An arginine on one helix of the target, the small subunit of 3-isopropylmalate dehydratase from Burkholderiales, meets both acidic and aromatic side chains of a 73-residue helical minibinder. Every structure and binding outcome described here is computed rather than measured.

Target sequence: MEKLVKLNAVAVPLPIDNLDTDQIMPKQFLRGVDKSGLAKGTFFNLRCYPDGTRRPDCVFNKPGYEKAGIIVSSPNFGCGSSREHAVWGLMQIGIRAVIAPSFGEIFYSNCFNNGLLAAKVSREDGEAILEAVSGGKPVSLTIDVASRTISDGSREWPFELSDRHREMLLEGLDMVGSTLKDLDKIQAFRRQHEAAFPWMAGLAGKAKERLEREG

Starting binder: SYVRELFRFTVKTAKKLLKKQKKNKKKAEYLMEFIDEQEFLLDSSESDSKEEQKKLIHLIDYIEYKTHKILHN

Structure prediction before any mutation:
Amino acid sequence: MEKLVKLNAVAVPLPIDNLDTDQIMPKQFLRGVDKSGLAKGTFFNLRCYPDGTRRPDCVFNKPGYEKAGIIVSSPNFGCGSSREHAVWGLMQIGIRAVIAPSFGEIFYSNCFNNGLLAAKVSREDGEAILEAVSGGKPVSLTIDVASRTISDGSREWPFELSDRHREMLLEGLDMVGSTLKDLDKIQAFRRQHEAAFPWMAGLAGKAKERLEREG
Amino acid sequence: SYVRELFRFTVKTAKKLLKKQKKNKKKAEYLMEFIDEQEFLLDSSESDSKEEQKKLIHLIDYIEYKTHKILHN
């Protein structure tokens, strides 16, 4: 997975409270099982009329925003029932970070598991950042994951990021990947544990053997 | 599913033991944060594919290993 250490990109303002996963990725775009082809569905109802023609007043359709890498939004971004498709769609249109005062919990976890930064800021700082990028002309922000800071070149704002999520982004690891440095030790422990407690091998061991044979 | 039930049992057992930890409290809290996030994602998903089952079996092994290491160091 691609590392995220420092991001400099055009920020697109989306000052919409409770922007839910249906708005990010409408259900009609969830039919495929693979990750490809989600770009056209991402924010479809904001970007297009029902007949598929572009809405000229949507910020994503304006010059300078088509390559935006950062969304600056409002509280509860990504709320509602969430599948990873919303995160995948955002990444397919080039988004690597979302700045907001709060996030839907499932969406928040799925972001880090896919290498998308969900940068949680105070309400006051979120309003200031929105103002900085909403002047009608594209503005770039710099986000430093290591220092947990956002900058527009003249001002700097902190964001919340746990040590574990920070490590995942800096190293380009999903949650399973973060465990793999210990893989040899895990496997050695399992062999030792099964030798000492043979009854445990019956349940988990049989499940593993079945999956490995079939796959 | 059987693997999902085994994972839930592993999580419950590990958290019970880690909450009592005094010597390695910070390491226990770090592992519990990881465990809580995995449990949350599992409860939010209905997937039971072979890939999801392999992932859960690996996570079971990881949690058991790390819990044992924290309890015995």

Each mutant is made from the current lead, the best design so far, and compared with it. Residues belong to the binder unless identified as the target's.

## Mutant 1

Q: What do p.Glu33Tyr and p.Glu64Tyr together do to predicted affinity?

A: They reduce it sharply. In the starting design, Glu33 on helix 2 forms a salt bridge with target Arg164, while Glu64 on helix 3 only grazes target Phe189. The mutant cannot be placed reliably. Losing the bridge is a plausible cause, but the two substitutions are not separated.

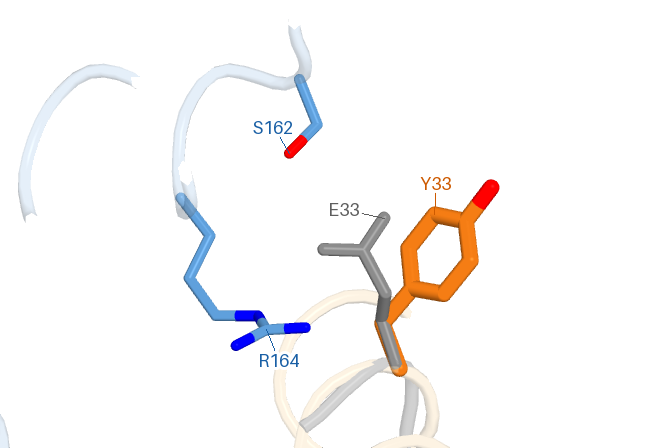
The p.Glu33Tyr substitution laid onto the earlier pose, with the old side chain gray, the new one orange, and target Ser162 and Arg164 blue. In every panel, a dashed line is a polar contact in that particular model; only those that persist from model to model count as bonds in the text.

## Mutant 2

Q: Do p.Tyr30Lys and p.Ser44Lys weaken the modelled interaction?

A: Yes, greatly. On helix 2, Tyr30 rests against target Arg164 and Ser44 against target Ile106. With both lysines, no dependable pose emerges. Either a positive charge beside arginine or one against a hydrophobic side chain could be responsible.

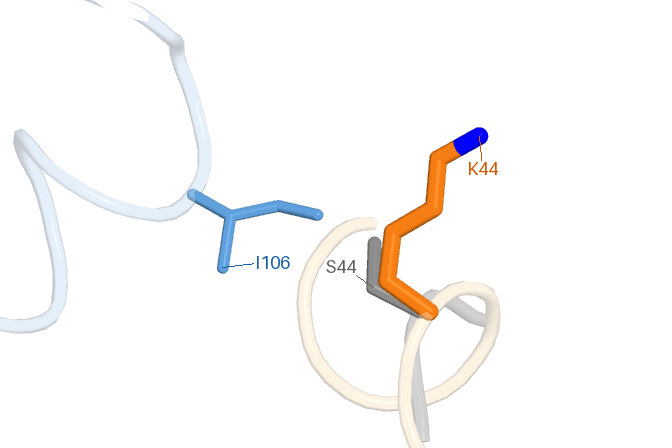
The p.Ser44Lys substitution beside target Ile106.

## Mutant 3

Q: Is p.Phe40Ile predicted to bind better than the current lead, worse, or the same?

A: Far better, and it becomes the current lead. Isoleucine on helix 2 touches target Glu105 and Ile106, just as phenylalanine does, and nearby Glu37 gains packing against target His165. Removing the bulky ring may let the helix settle more comfortably.

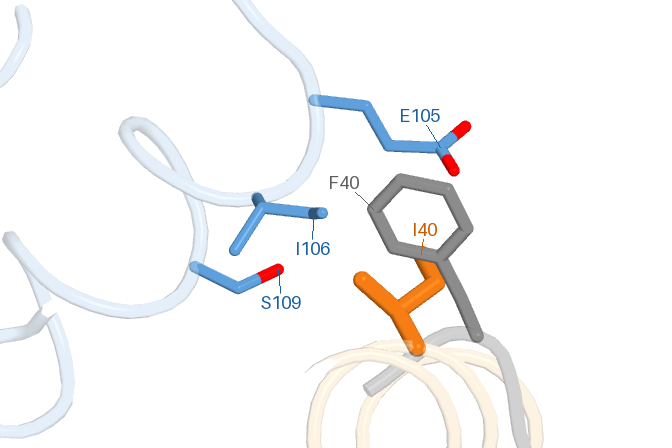
The p.Phe40Ile substitution with target Glu105, Ile106 and Ser109.

## Mutant 4

Q: Should p.Tyr30Gln be considered a gain-of-binding substitution?

A: No, its predicted effect is neutral, so Tyr30 stays. The tyrosine lies against target Arg164 and hydrogen-bonds to target Glu167, whereas glutamine makes no lasting contact. Those interactions may be dispensable, or offset by a new salt bridge between Glu46 and target Arg83.

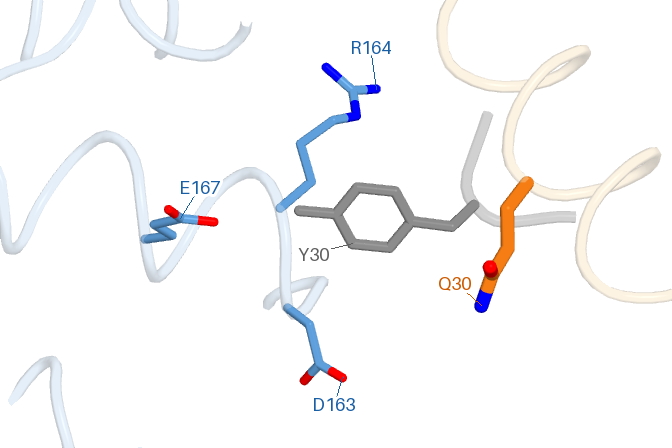
The p.Tyr30Gln substitution with target Asp163, Arg164 and Glu167.

## Mutant 5

Q: What consequence does p.Glu37Asp have for binding?

A: Predicted binding becomes stronger, and the substitution is carried forward. This shorter acid on helix 2 keeps the hydrogen bonds to target Ser109 and His165 and the salt bridge with target Arg164, though it no longer packs against the first two. Elsewhere, Glu46 pairs with target Arg83, Leu59 reaches target Val176, and Gln38 leaves target Met175. Aspartate may hold the same polar network with less flexibility to surrender.

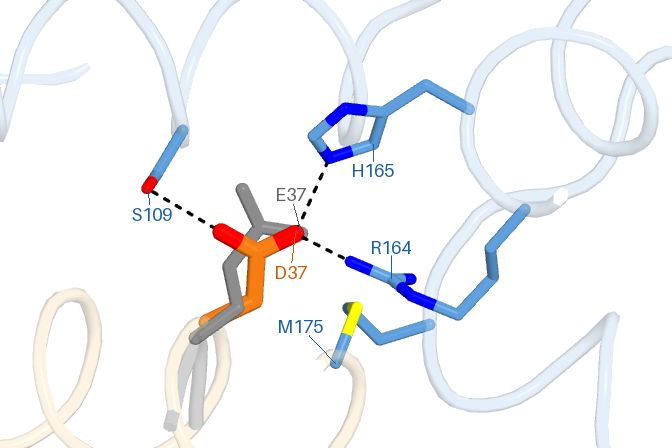
The p.Glu37Asp substitution among target Ser109, Arg164, His165 and Met175.

## Mutant 6

Q: How does p.Lys50Glu change binding?

A: It erodes predicted binding. Lys50 on helix 3 leans on target Glu214 and hydrogen-bonds to its backbone, while glutamate finds no stable partner. An acid cannot donate that bond and may be repelled there. Leu6 and Leu59 also lose their respective contacts with target Ala204 and Val176.

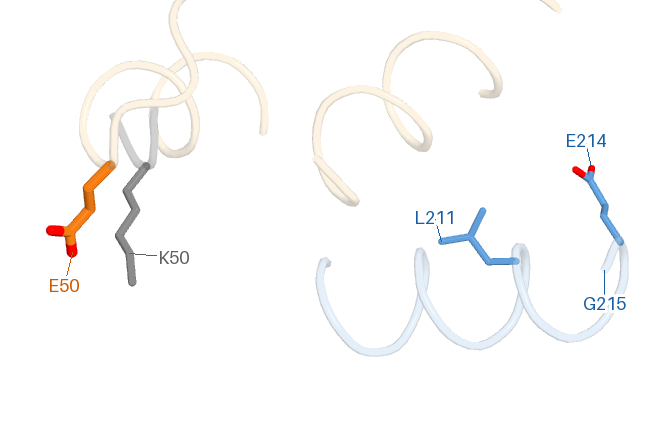
The p.Lys50Glu substitution near target Leu211, Glu214 and Gly215.

## Mutant 7

Q: What does p.Phe34Val do to affinity for the target?

A: It greatly reduces the computed affinity. From helix 2, Phe34 spans target Arg164, Met175 and Thr179, but valine reaches only the arginine. The pose shifts, Glu33 loses its hydrogen bond to target Ser162, and Ser44 parts from target Ile106. The large ring appears to help seat the whole helix.

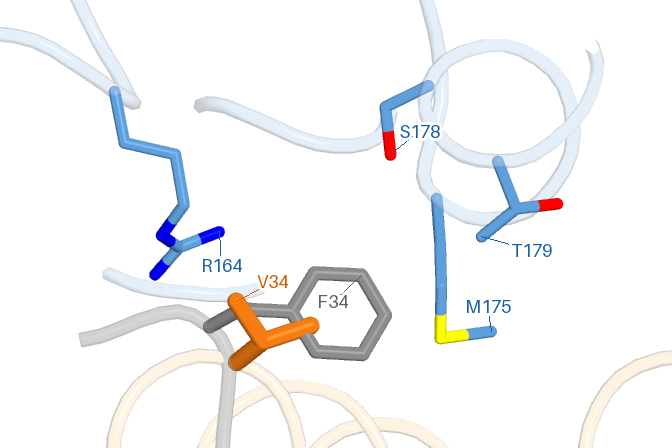
The p.Phe34Val substitution with target Arg164, Met175, Ser178 and Thr179.

## Mutant 8

Q: Does p.Phe34Gly weaken the interaction?

A: Yes, the predicted interaction is far weaker. Glycine scarcely brushes target Arg164 and Met175, and Glu33 loses its salt bridge to that arginine. Gln38, Leu59 and Tyr62 pick up contacts with target Met175, apparently without making up for the ring. As with valine, too little bulk is the likely problem.

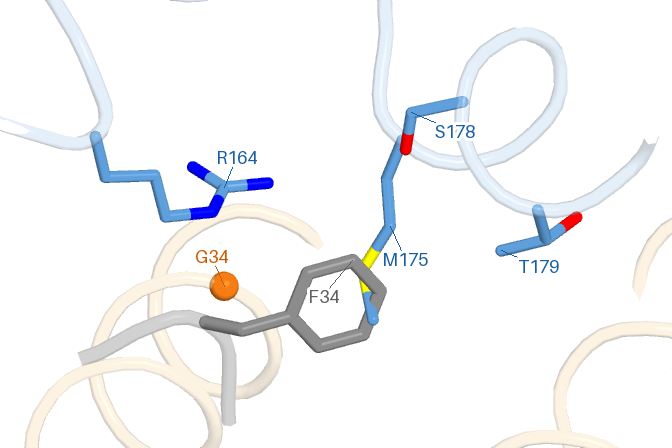
The p.Phe34Gly substitution with target Arg164, Met175, Ser178 and Thr179.

## Mutant 9

Q: Is the mutant with p.Gln53Leu and p.Lys66Gln better than the current lead, worse, or the same?

A: Far worse, by prediction. Both positions lie on helix 3. Leu53 keeps glutamine's contact with target Leu211, and Gln66 hydrogen-bonds to target Asp182, which lysine only skims. Leu59 loses target Val176, but the contacts do not explain so large a drop or single out either substitution.

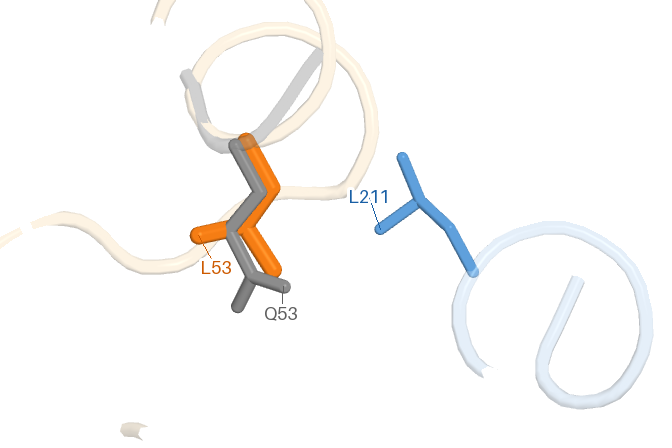
The p.Gln53Leu substitution beside target Leu211.

## Mutant 10

Q: Does p.Glu33Gln count as a gain-of-binding substitution?

A: No, it brings a large loss of predicted binding. Glu33 hydrogen-bonds to target Ser162 and lies against target Arg164 in a salt bridge, while glutamine hardly reaches either. Because the two side chains are nearly the same size, the negative charge is probably what matters.

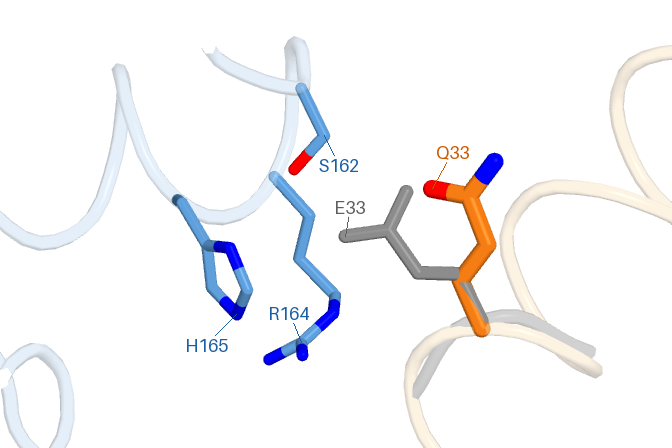
The p.Glu33Gln substitution with target Ser162, Arg164 and His165.

## Mutant 11

Q: What follows for binding from p.Asp61Tyr?

A: Modelled binding becomes weaker. Asp61 on helix 3 forms salt bridges with target Arg190 and Lys208. Tyrosine instead hydrogen-bonds to that arginine and lies against it and target Lys206, which seems a poor exchange for charge pairing in so basic a patch. Phe34 also loses contact with target Met175.

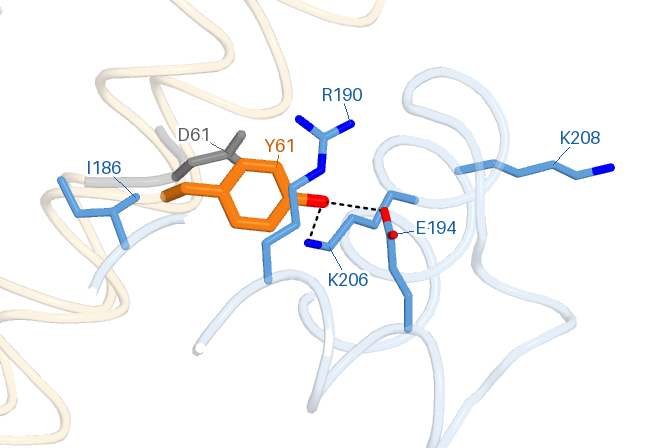
The p.Asp61Tyr substitution near target Arg190, Lys206 and Lys208.

## Mutant 12

Q: Briefly, how do p.Leu59Phe and p.Lys69Val change binding?

A: They boost predicted binding, and both join the current lead. On helix 3, Leu59 touches only target Val176, whereas phenylalanine covers target Met175, Val176 and Thr179. Val69 makes no persistent contact but removes a positive charge from beside target Lys185, and Lys66 gains a salt bridge with target Asp182. Broader packing, reduced repulsion or both could account for the gain.

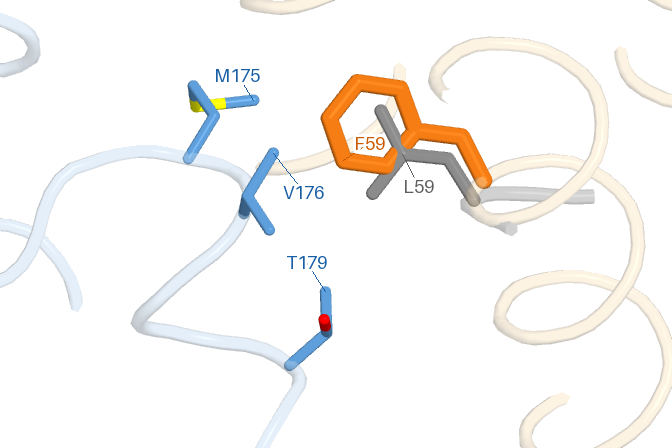
The p.Leu59Phe substitution with target Met175, Val176 and Thr179.

## Mutant 13

Q: What do p.Leu6Ile and p.Tyr62Asn do to affinity?

A: They are predicted to reduce it. On helix 1, Leu6 merely grazes target Lys206, while isoleucine sits against target Leu203 and Ala204. On helix 3, Asn62 keeps tyrosine's partners, target Thr179 and Ile186, but Phe59 loses target Thr179 and Tyr65 loses target Asp182. Removing the ring may loosen this cluster, though neither substitution is tested alone.

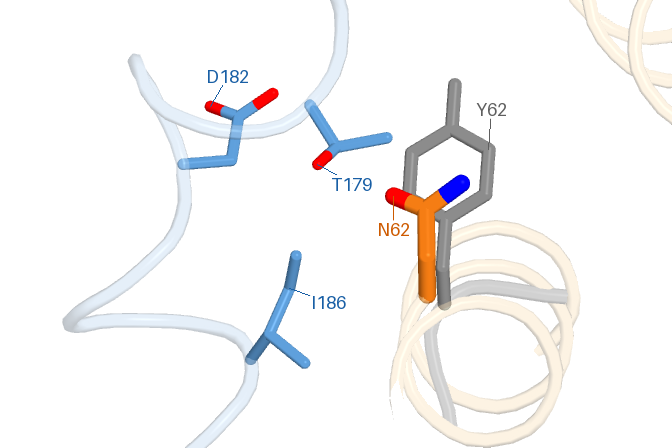
The p.Tyr62Asn substitution with target Thr179, Asp182 and Ile186.

## Mutant 14

Q: Does p.Ile60Met weaken the interaction?

A: No, the computed interaction is essentially unaffected, and Ile60 stays. Neither side chain at this helix 3 position keeps hold of the target, which probably explains why the hydrophobic exchange matters so little.

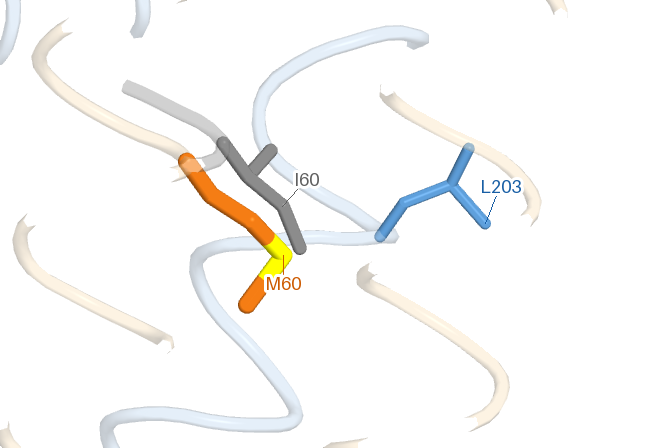
The p.Ile60Met substitution shown with target Leu203.

## Mutant 15

Q: Is p.Ile57Val expected to bind better than the current lead, worse, or the same?

A: About the same, so it is not adopted. Ile57 on helix 3 touches target Leu203, and the shorter valine gives up that contact while Glu46 regains its bridge to target Arg83. The lost packing seems minor or easily offset.

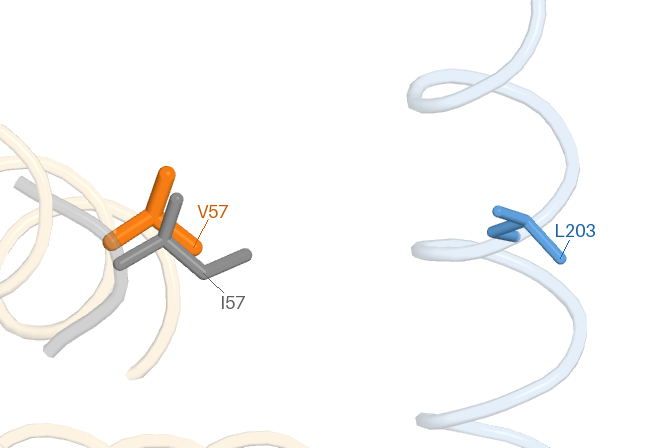
The p.Ile57Val substitution shown with target Leu203.

## Mutant 16

Q: Should p.Tyr30Ile be considered a gain-of-binding substitution?

A: No, it is predicted to be neutral, and the current lead stands. Isoleucine loses the hydrogen bond to target Glu167 and only brushes target Arg164. Together with the glutamine result, this suggests that Tyr30 contributes little despite its contacts.

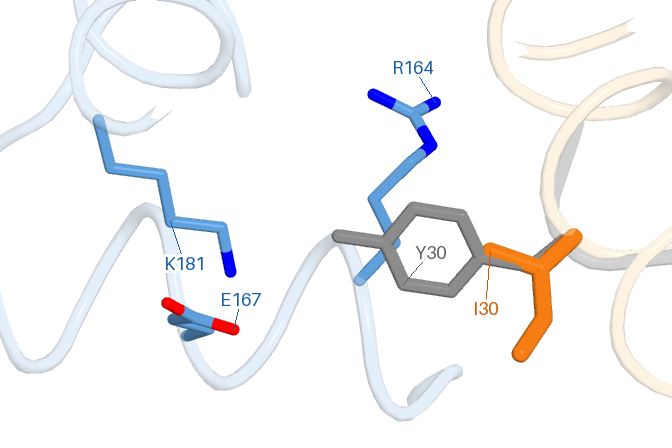
The p.Tyr30Ile substitution with target Arg164, Glu167 and Lys181.

## Mutant 17

Q: What consequence does p.Ile40Arg have for binding?

A: Essentially none in the prediction, so Ile40 stays. Arginine keeps the packing against target Glu105 and Ile106, reaches target Ser109 and adds a salt bridge to target Glu105. Meanwhile, Ser44 loses target Ile106 and Asp37 loses its packing against target Arg164. The changes may cancel, with a flexible chain fitting where a rigid ring does less well.

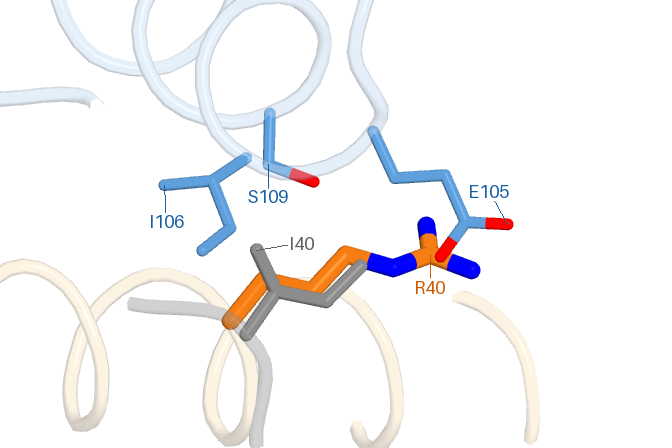
The p.Ile40Arg substitution with target Glu105, Ile106 and Ser109.

## Mutant 18

Q: In short, how does p.Tyr65Lys change binding?

A: It severely erodes predicted binding. Tyr65 on helix 3 nestles among target Asp182, Lys185, Ile186 and Phe189, and the lysine mutant yields no trustworthy pose. Lysine presumably cannot replace the ring's broad surface and may be repelled by target Lys185.

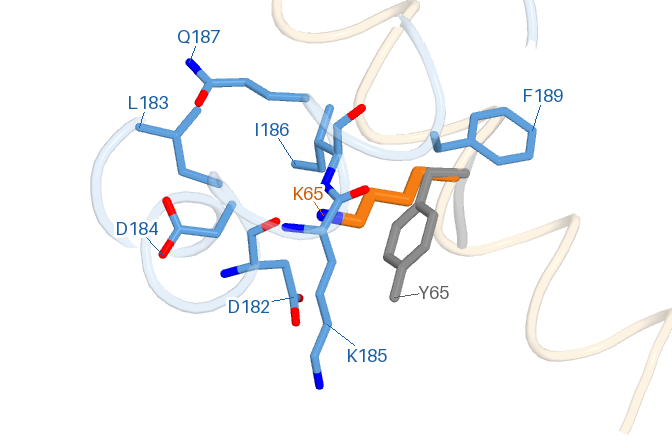
The p.Tyr65Lys substitution laid onto the earlier pose, near target Asp182, Lys185, Ile186 and Phe189.

## What this target wants

The best design overall is mutant 12, which carries p.Glu37Asp, p.Phe40Ile, p.Leu59Phe and p.Lys69Val. It is predicted to bind far better than the starting design, through a confidently modelled interface.

Final binder: SYVRELFRFTVKTAKKLLKKQKKNKKKAEYLMEFIDDQEILLDSSESDSKEEQKKLIHFIDYIEYKTHVILHN

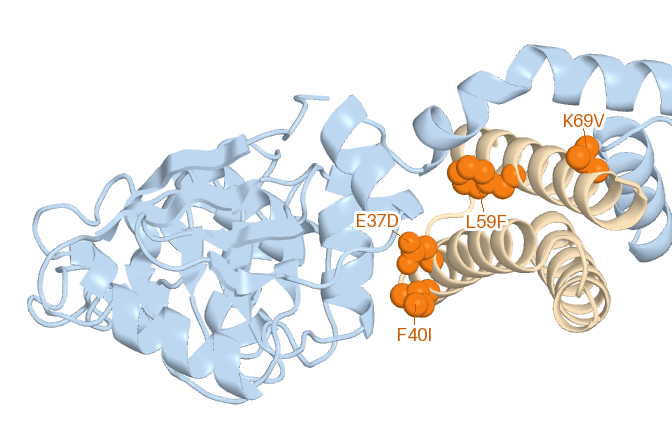
The whole final complex, with the target pale blue, the binder pale orange, and side chains that differ from the start as orange spheres.

On helix 2, the predictions favor acids facing target Arg164: glutamate at binder position 33 and the shorter aspartate at 37. Between them, Phe34 supplies a large ring that reaches target Met175 and Thr179. At position 40, isoleucine or arginine suits target Glu105 and Ile106 better than phenylalanine does.

On helix 3, they favor Tyr65 against target Ile186 and Phe189, Asp61 opposite target Arg190, and lysine over glutamate at position 50. Phe59 with Val69 is favored as a pair, and the case for keeping Tyr62 also rests on a double mutant. Binder positions 30, 57 and 60 tolerate the single substitutions tried.

The predictions argue against removing the charge at binder positions 33 or 61, shrinking Phe34, or replacing Tyr65 with lysine. They also disfavor lysines at both 30 and 44, and Leu53 combined with Gln66.